Student: How can a small helical protein grip a site that mixes greasy, aromatic and charged side chains? The target is a C40 family peptidase from Pectinatus, possibly just one domain of it.

Target sequence: MQYDDLIGIPFKDGGRDKTGLDCWGLAKEIYYRKGIDLPEFNISAMATNRITDALTKNKPLWKKLNKPEEYALVVIKLVCGGWADHVGVCIDNNKFIHAYRRTGVVIDRLPKWQSHIAGFYVPGWLR

Starting 64-residue minibinder: NQLGVSDKEIDKLSLKELIKLLPKSFEIIDKYAKKNGISVSYGAAFIEAIDKPVEFLKDVSKLQ

Predicted structure:
């Protein structure tokens, strides 16, 4: 499949290359292959004007979808009742690829994760 | 709780007031993740915060 070269890359917090990816790093790589540069998120950027600007000037930055589709980000709460702390990329309406701490980069099934899914999103600035 | 607001107070906040709490909420998540050895996607957290700021803040307010 298109992502065969990514399968099995180990999880690495902050990882951005083939030696290790975290979940956002995998999403950035997949989008980079389609010519889209997803932004970086780090704690200093989140504590500054960028959050305020995103919410007041350029909303929505992300378009929420009613259902999964290829390339959509699936946003996940690893702990039910917690906050959204994980992300994957949909391959189709039933499967997604993600860099998960327990497994590294794998293809997984959306129904398995249904109770953990917060939503499906695409970049709003492209549509 | 670490945000200093109850769920009832969060329900009453204007958008402007909600936005002012977001930087604090991300600091709380960062401290919680470091304390517990948890890896967190700040991209995922940001997306939820933009989409559902009330729900996001309530979720963060529940952290130890």

Tutor: It has to cover the nonpolar surfaces without leaving polar groups buried and unpaired. We compare each mutant with the baseline, the best design so far. All structures and outcomes here are computed, and none is backed by experiment.

Student: What does D51E+K52R do?

Tutor: It scores below the baseline. Binder D51 forms a salt bridge with target K64 and a hydrogen bond with target Y121. The longer glutamate gives up both, bonding to the target's W62 backbone instead. R52 loses the lysine's hydrogen bond to the target's A118 backbone, and salt bridges to target K77 disappear too. Keeping the charges apparently isn't enough when their reach changes.

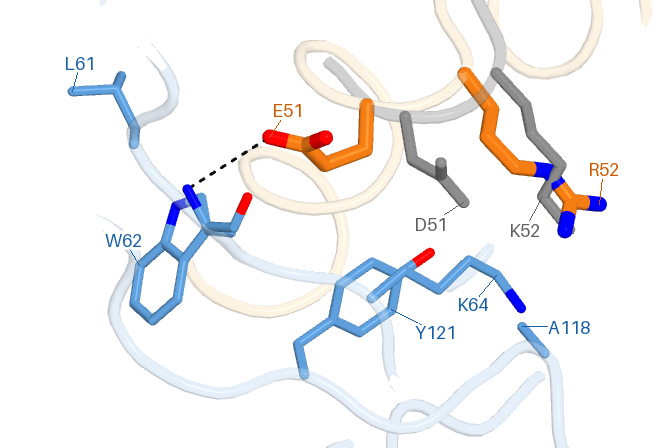
D51E+K52R near target W62, K64, A118 and Y121, with old side chains gray, new ones orange and target residues blue. In every panel, a dashed line is a polar contact in that particular model; the text goes by what most predictions agree on, which may be fewer bonds.

Student: And A49G+F56Y?

Tutor: The predicted effect is negative. Position 49 has no steady target contact either way, and Y56 lies against target W83 as the phenylalanine does. Elsewhere, binder P23 and D59 lose contacts. Glycine may loosen the third helix, but the two mutations can't be separated.

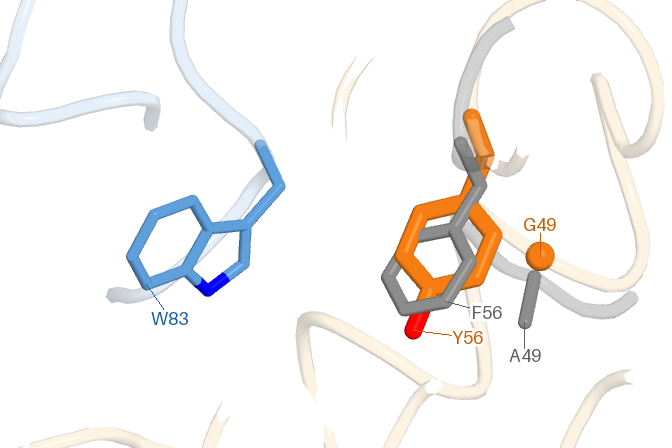
A49G+F56Y, shown with target W83.

Student: What about S39A+D59S?

Tutor: This mutant comes out ahead in the prediction and becomes the baseline. A39 trades serine's hydrogen bond to target D13 for simple contact, still touching target F11. S59 gives up a salt bridge to target K77 but stays against target G82 and W83. Those losses don't explain the gain, though perhaps these spots poorly repay the cost of stripping water from polar groups.

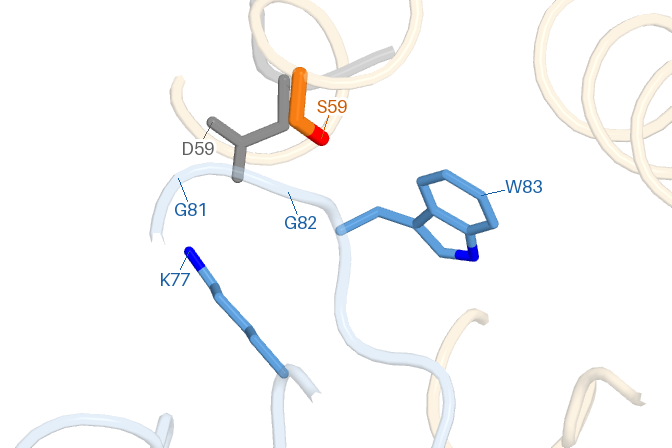
D59S beside target K77, G82 and W83.

Student: How does Y32F+A45L fare?

Tutor: It ranks far lower. F32 still meets target W83. Binder A45, however, makes a backbone-to-backbone hydrogen bond with target A84, and leucine loses it while leaning on that tryptophan. Binder A39 and V40 lose contacts too. I infer that the larger side chain pries the backbones apart.

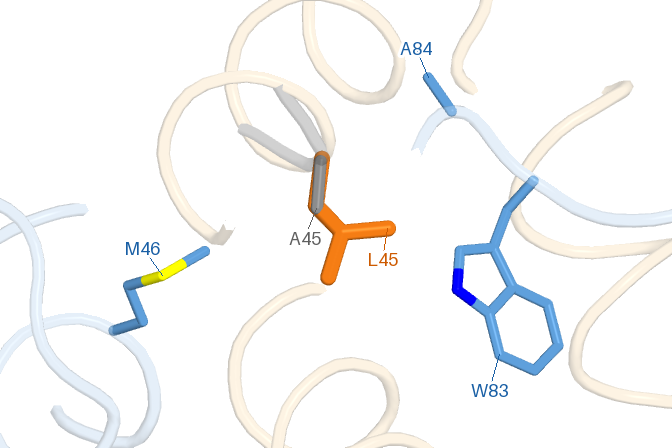
A45L with target M46, W83 and A84.

Student: Suppose we take I19L+F56A.

Tutor: That is predicted to destabilize the complex. Binder I19 touches target T52 and L55, whereas leucine reaches only the latter. A56 has no steady contact to replace the ring's against target W83. Both mutations give up packing, so either could be responsible.

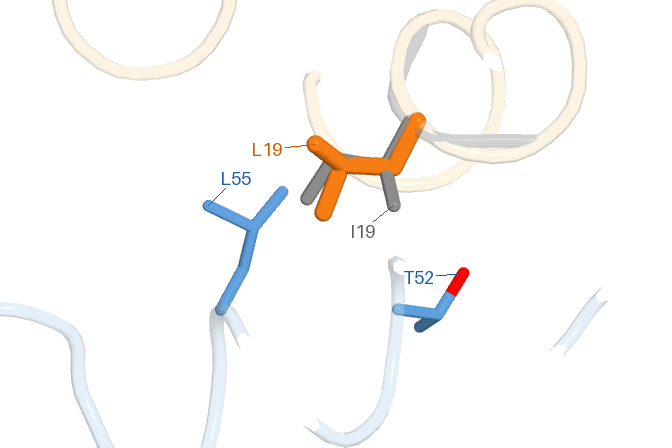
I19L beside target T52 and L55.

Student: And Y32L+F46M?

Tutor: It comes out behind in the prediction. L32 keeps contact with target W83. M46 stays among target F41, M46 and I51, exchanging target L61 for W62, while binder S41 loses its backbone hydrogen bond to target D85. Rigid rings may hold the arrangement better than these more flexible replacements.

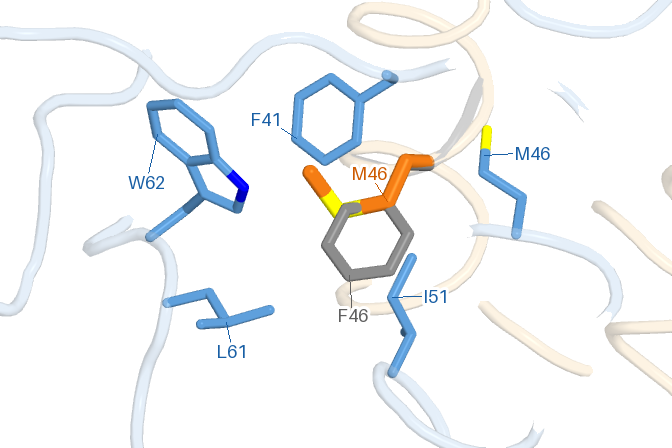
F46M among target F41, M46, I51, L61 and W62.

Student: What happens with D30F+A39K?

Tutor: The mutant scores far below the baseline. F30 touches target I43, as the aspartate does. K39 gains a salt bridge with target D13 but leaves target F11, and binder Y42 loses target M46. An exposed ion pair may be poor compensation for lost packing, although F30 could also be costly.

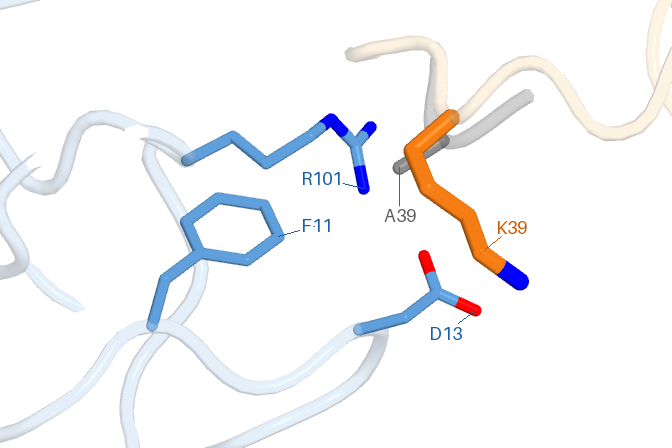
A39K near target F11, D13 and R101.

Student: What about L22A+A44Y?

Tutor: It ranks far lower, and the prediction can't place the binder reliably. In the baseline, binder L22 only grazes target L55, while binder A44 nestles against target A84, D85 and H86. Tyrosine probably cannot fit there, though shrinking L22 might also weaken the binder's fold.

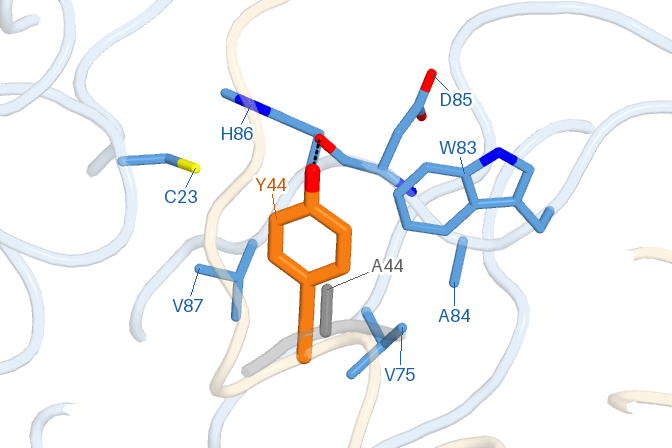
A44Y with target A84, D85, H86 and their neighbours.

Student: And D30L+K52L?

Tutor: The predicted effect is strongly negative, leaving no trustworthy binding arrangement from which to read new contacts. Baseline D30 touches target I43. Binder K52 sits near the like-charged target K64, but also hydrogen-bonds to the target's A118 backbone. Leucine removes that repulsion, yet its side chain cannot donate a hydrogen bond, which may matter more.

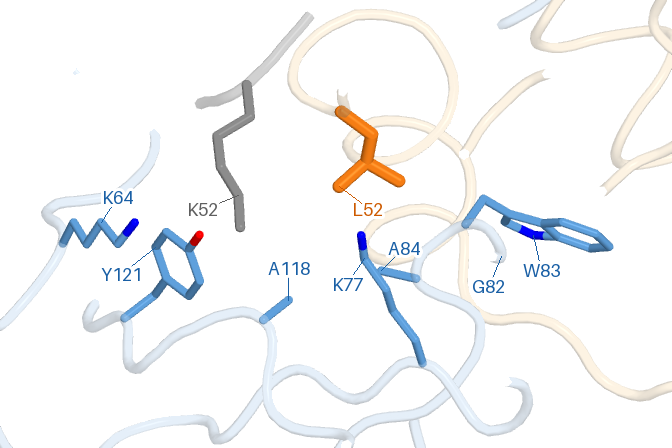
K52L near target K64 and A118, with the mutant laid onto the baseline's pose.

Student: How about F26I+Y42E?

Tutor: This one falls far behind in the prediction. Binder F26 and Y42 both cover target M46, and neither replacement does: I26 shifts to target I43, and E42 to target F41. Uncovering the methionine while bringing a charge to a greasy patch plausibly explains the drop.

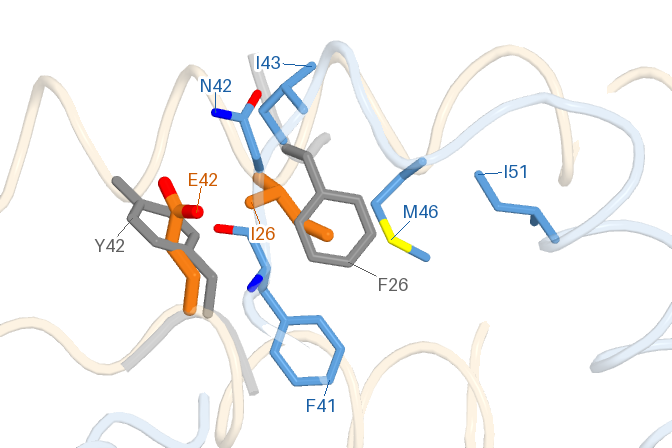
F26I+Y42E around target F41, I43 and M46.

Student: What does V40I+A45V do?

Tutor: It scores below the baseline. I40 retains valine's contact with target D85. V45 merely brushes target W83, A84 and D85, and the backbone hydrogen bond to target A84 is gone. Leucine loses that same bond, suggesting that position 45 has little room beyond a methyl group.

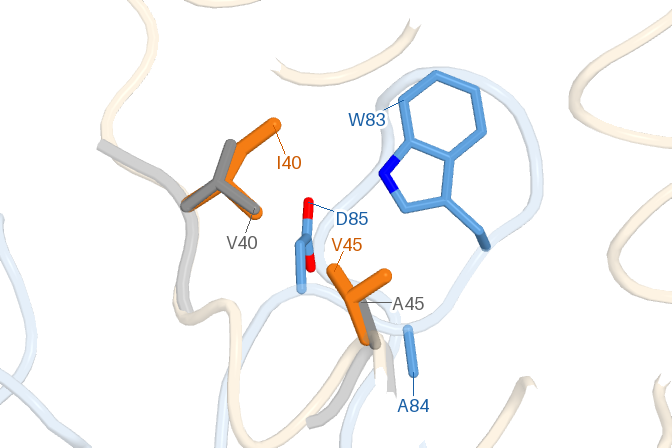
V40I+A45V beside target W83, A84 and D85.

Student: And L22M+A39L?

Tutor: The predicted effect is negative. M22 rests on target I51, where leucine only skims target L55, and L39 adds target R101 to alanine's contacts. But binder V40 loses target D85, and binder Y42 loses target I43 and M46. As with lysine, extra bulk at 39 may displace its neighbours.

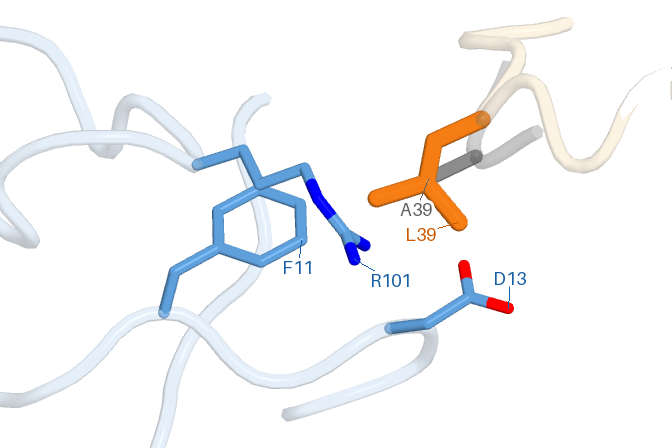
A39L with target F11, D13 and R101.

Student: What about S41N+I47M?

Tutor: It is predicted to destabilize the complex greatly. N41 touches target C23 and D85 but lacks serine's backbone hydrogen bond to the latter. M47 keeps isoleucine's pocket of target W24, W62, V75 and Y121, and adds target L73. The extra contacts may not repay the lost backbone pairing, or methionine may suit the pocket less well.

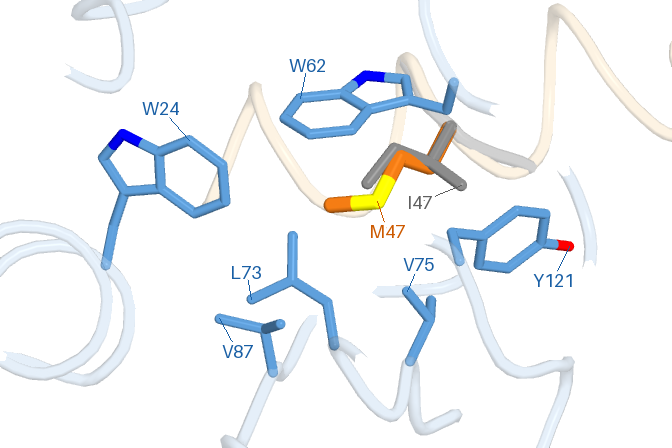
I47M among target W24, W62, L73, V75 and Y121.

Student: How does F26R+E48M compare?

Tutor: It ranks far lower. R26 leaves target M46 and hydrogen-bonds to the target's F41 backbone. M48 finds nonpolar contacts with target V75 and Y121, but forfeits glutamate's salt bridge to target K77 and hydrogen bond to the target's A84 backbone. Each position seems to receive the chemistry that suits the other.

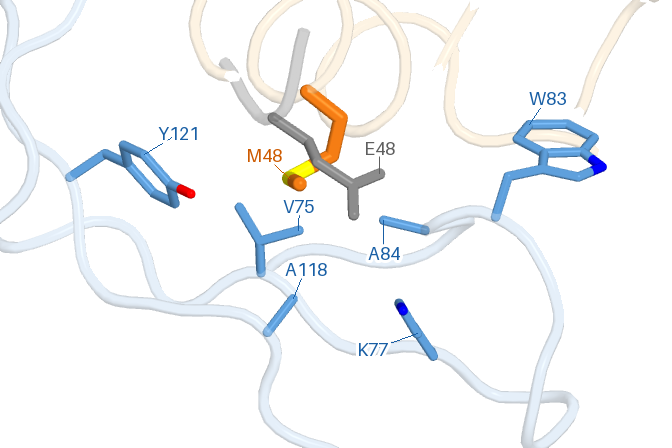
E48M near target V75, K77, A84 and Y121.

Student: And E27K+L63V?

Tutor: That scores far above the baseline and replaces it. K27 settles against target A47, which glutamate hardly reaches. V63 keeps leucine's contact with target W83, binder V60 joins it there, and binder D51 fits closer to target K64. Lysine's long hydrocarbon stem and a smaller residue at 63 may allow snugger seating, but these modest changes don't fully explain so large a gain.

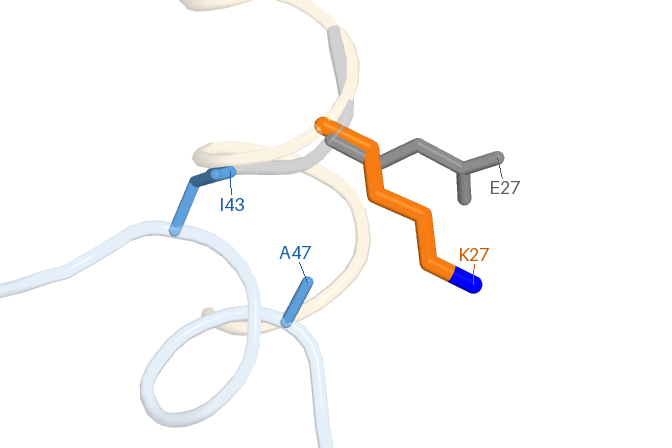
E27K beside target I43 and A47.

Student: What happens with E48Q+F56A?

Tutor: It comes out behind in the prediction. Q48 keeps the hydrogen bond to the target's A84 backbone but, being neutral, loses the salt bridge to target K77. A56 again drops away from target W83, and binder V60 loses that contact too. Either the missing charge or the missing ring could account for it.

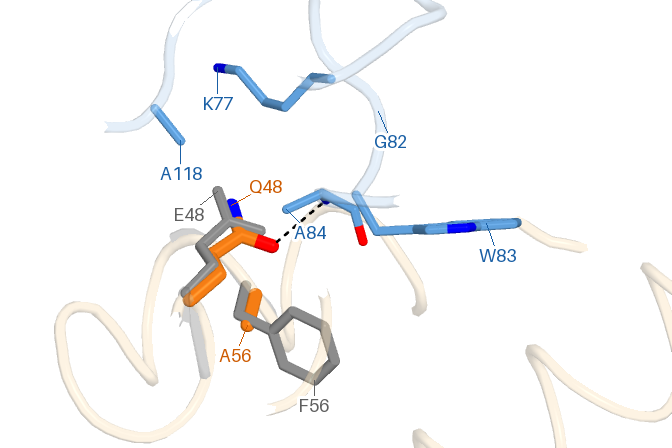
E48Q+F56A with target K77, W83 and A84.

Student: And P23I+I29E?

Tutor: The mutant ranks far lower. Binder P23 fits against target A47, T48, I51 and T52, whereas isoleucine keeps only the T48 contact. E29 still touches target W83 but brings a charge to its nonpolar ring. Binder Y32 leaves that ring, and binder S41 loses its backbone bond. Poorer shape and poorer chemistry may both contribute.

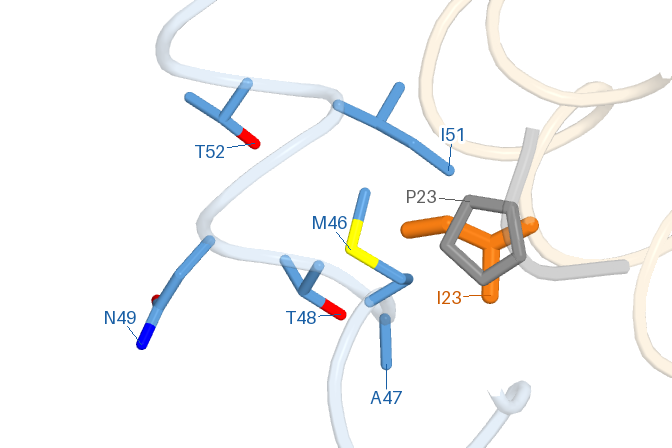
P23I near target A47, T48, I51 and T52.

Student: So which design is best overall?

Tutor: The one carrying E27K+S39A+D59S+L63V. It scores far above the start, and its interface is predicted with confidence.

Final sequence: NQLGVSDKEIDKLSLKELIKLLPKSFKIIDKYAKKNGIAVSYGAAFIEAIDKPVEFLKSVSKVQ

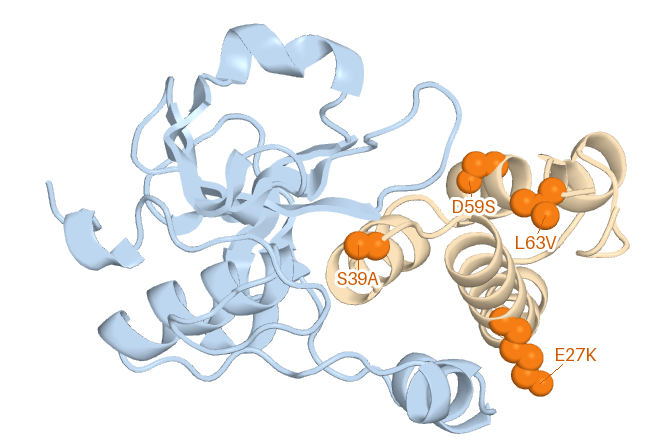
The whole final complex, with the target pale blue, the binder pale orange and side chains that differ from the start as orange spheres.

Student: What does this target want from a binder?

Tutor: Since the mutations come in pairs, single-position preferences are inferences. The predictions favor nonpolar cover in three places. Binder I47 fills the pocket of target W24, W62, V75 and Y121. Binder I19, P23, F26 and F46 cover the target's surface around M46, I51, T52 and L55, with Y42 and K27 alongside. Binder I29, Y32, F56, V60 and V63 gather around target W83.

They also favor small residues at binder positions 39, 41, 44 and 45, where the chains run close and backbone hydrogen bonds form with target D85 and A84. The polar anchors are binder E48 and E55 to target K77, binder D51 to target K64 and Y121, and binder K52 to the target's A118 backbone. Serine serves at 59.

They disfavor bulk along that close stretch, removing aromatic rings, putting charges on the greasy patches, and lengthening or neutralizing the anchors. Replacing binder D30 with a nonpolar residue appears only in mutants that rank far lower. A new contact or salt bridge is no guarantee of better predicted binding, especially if it displaces an existing one.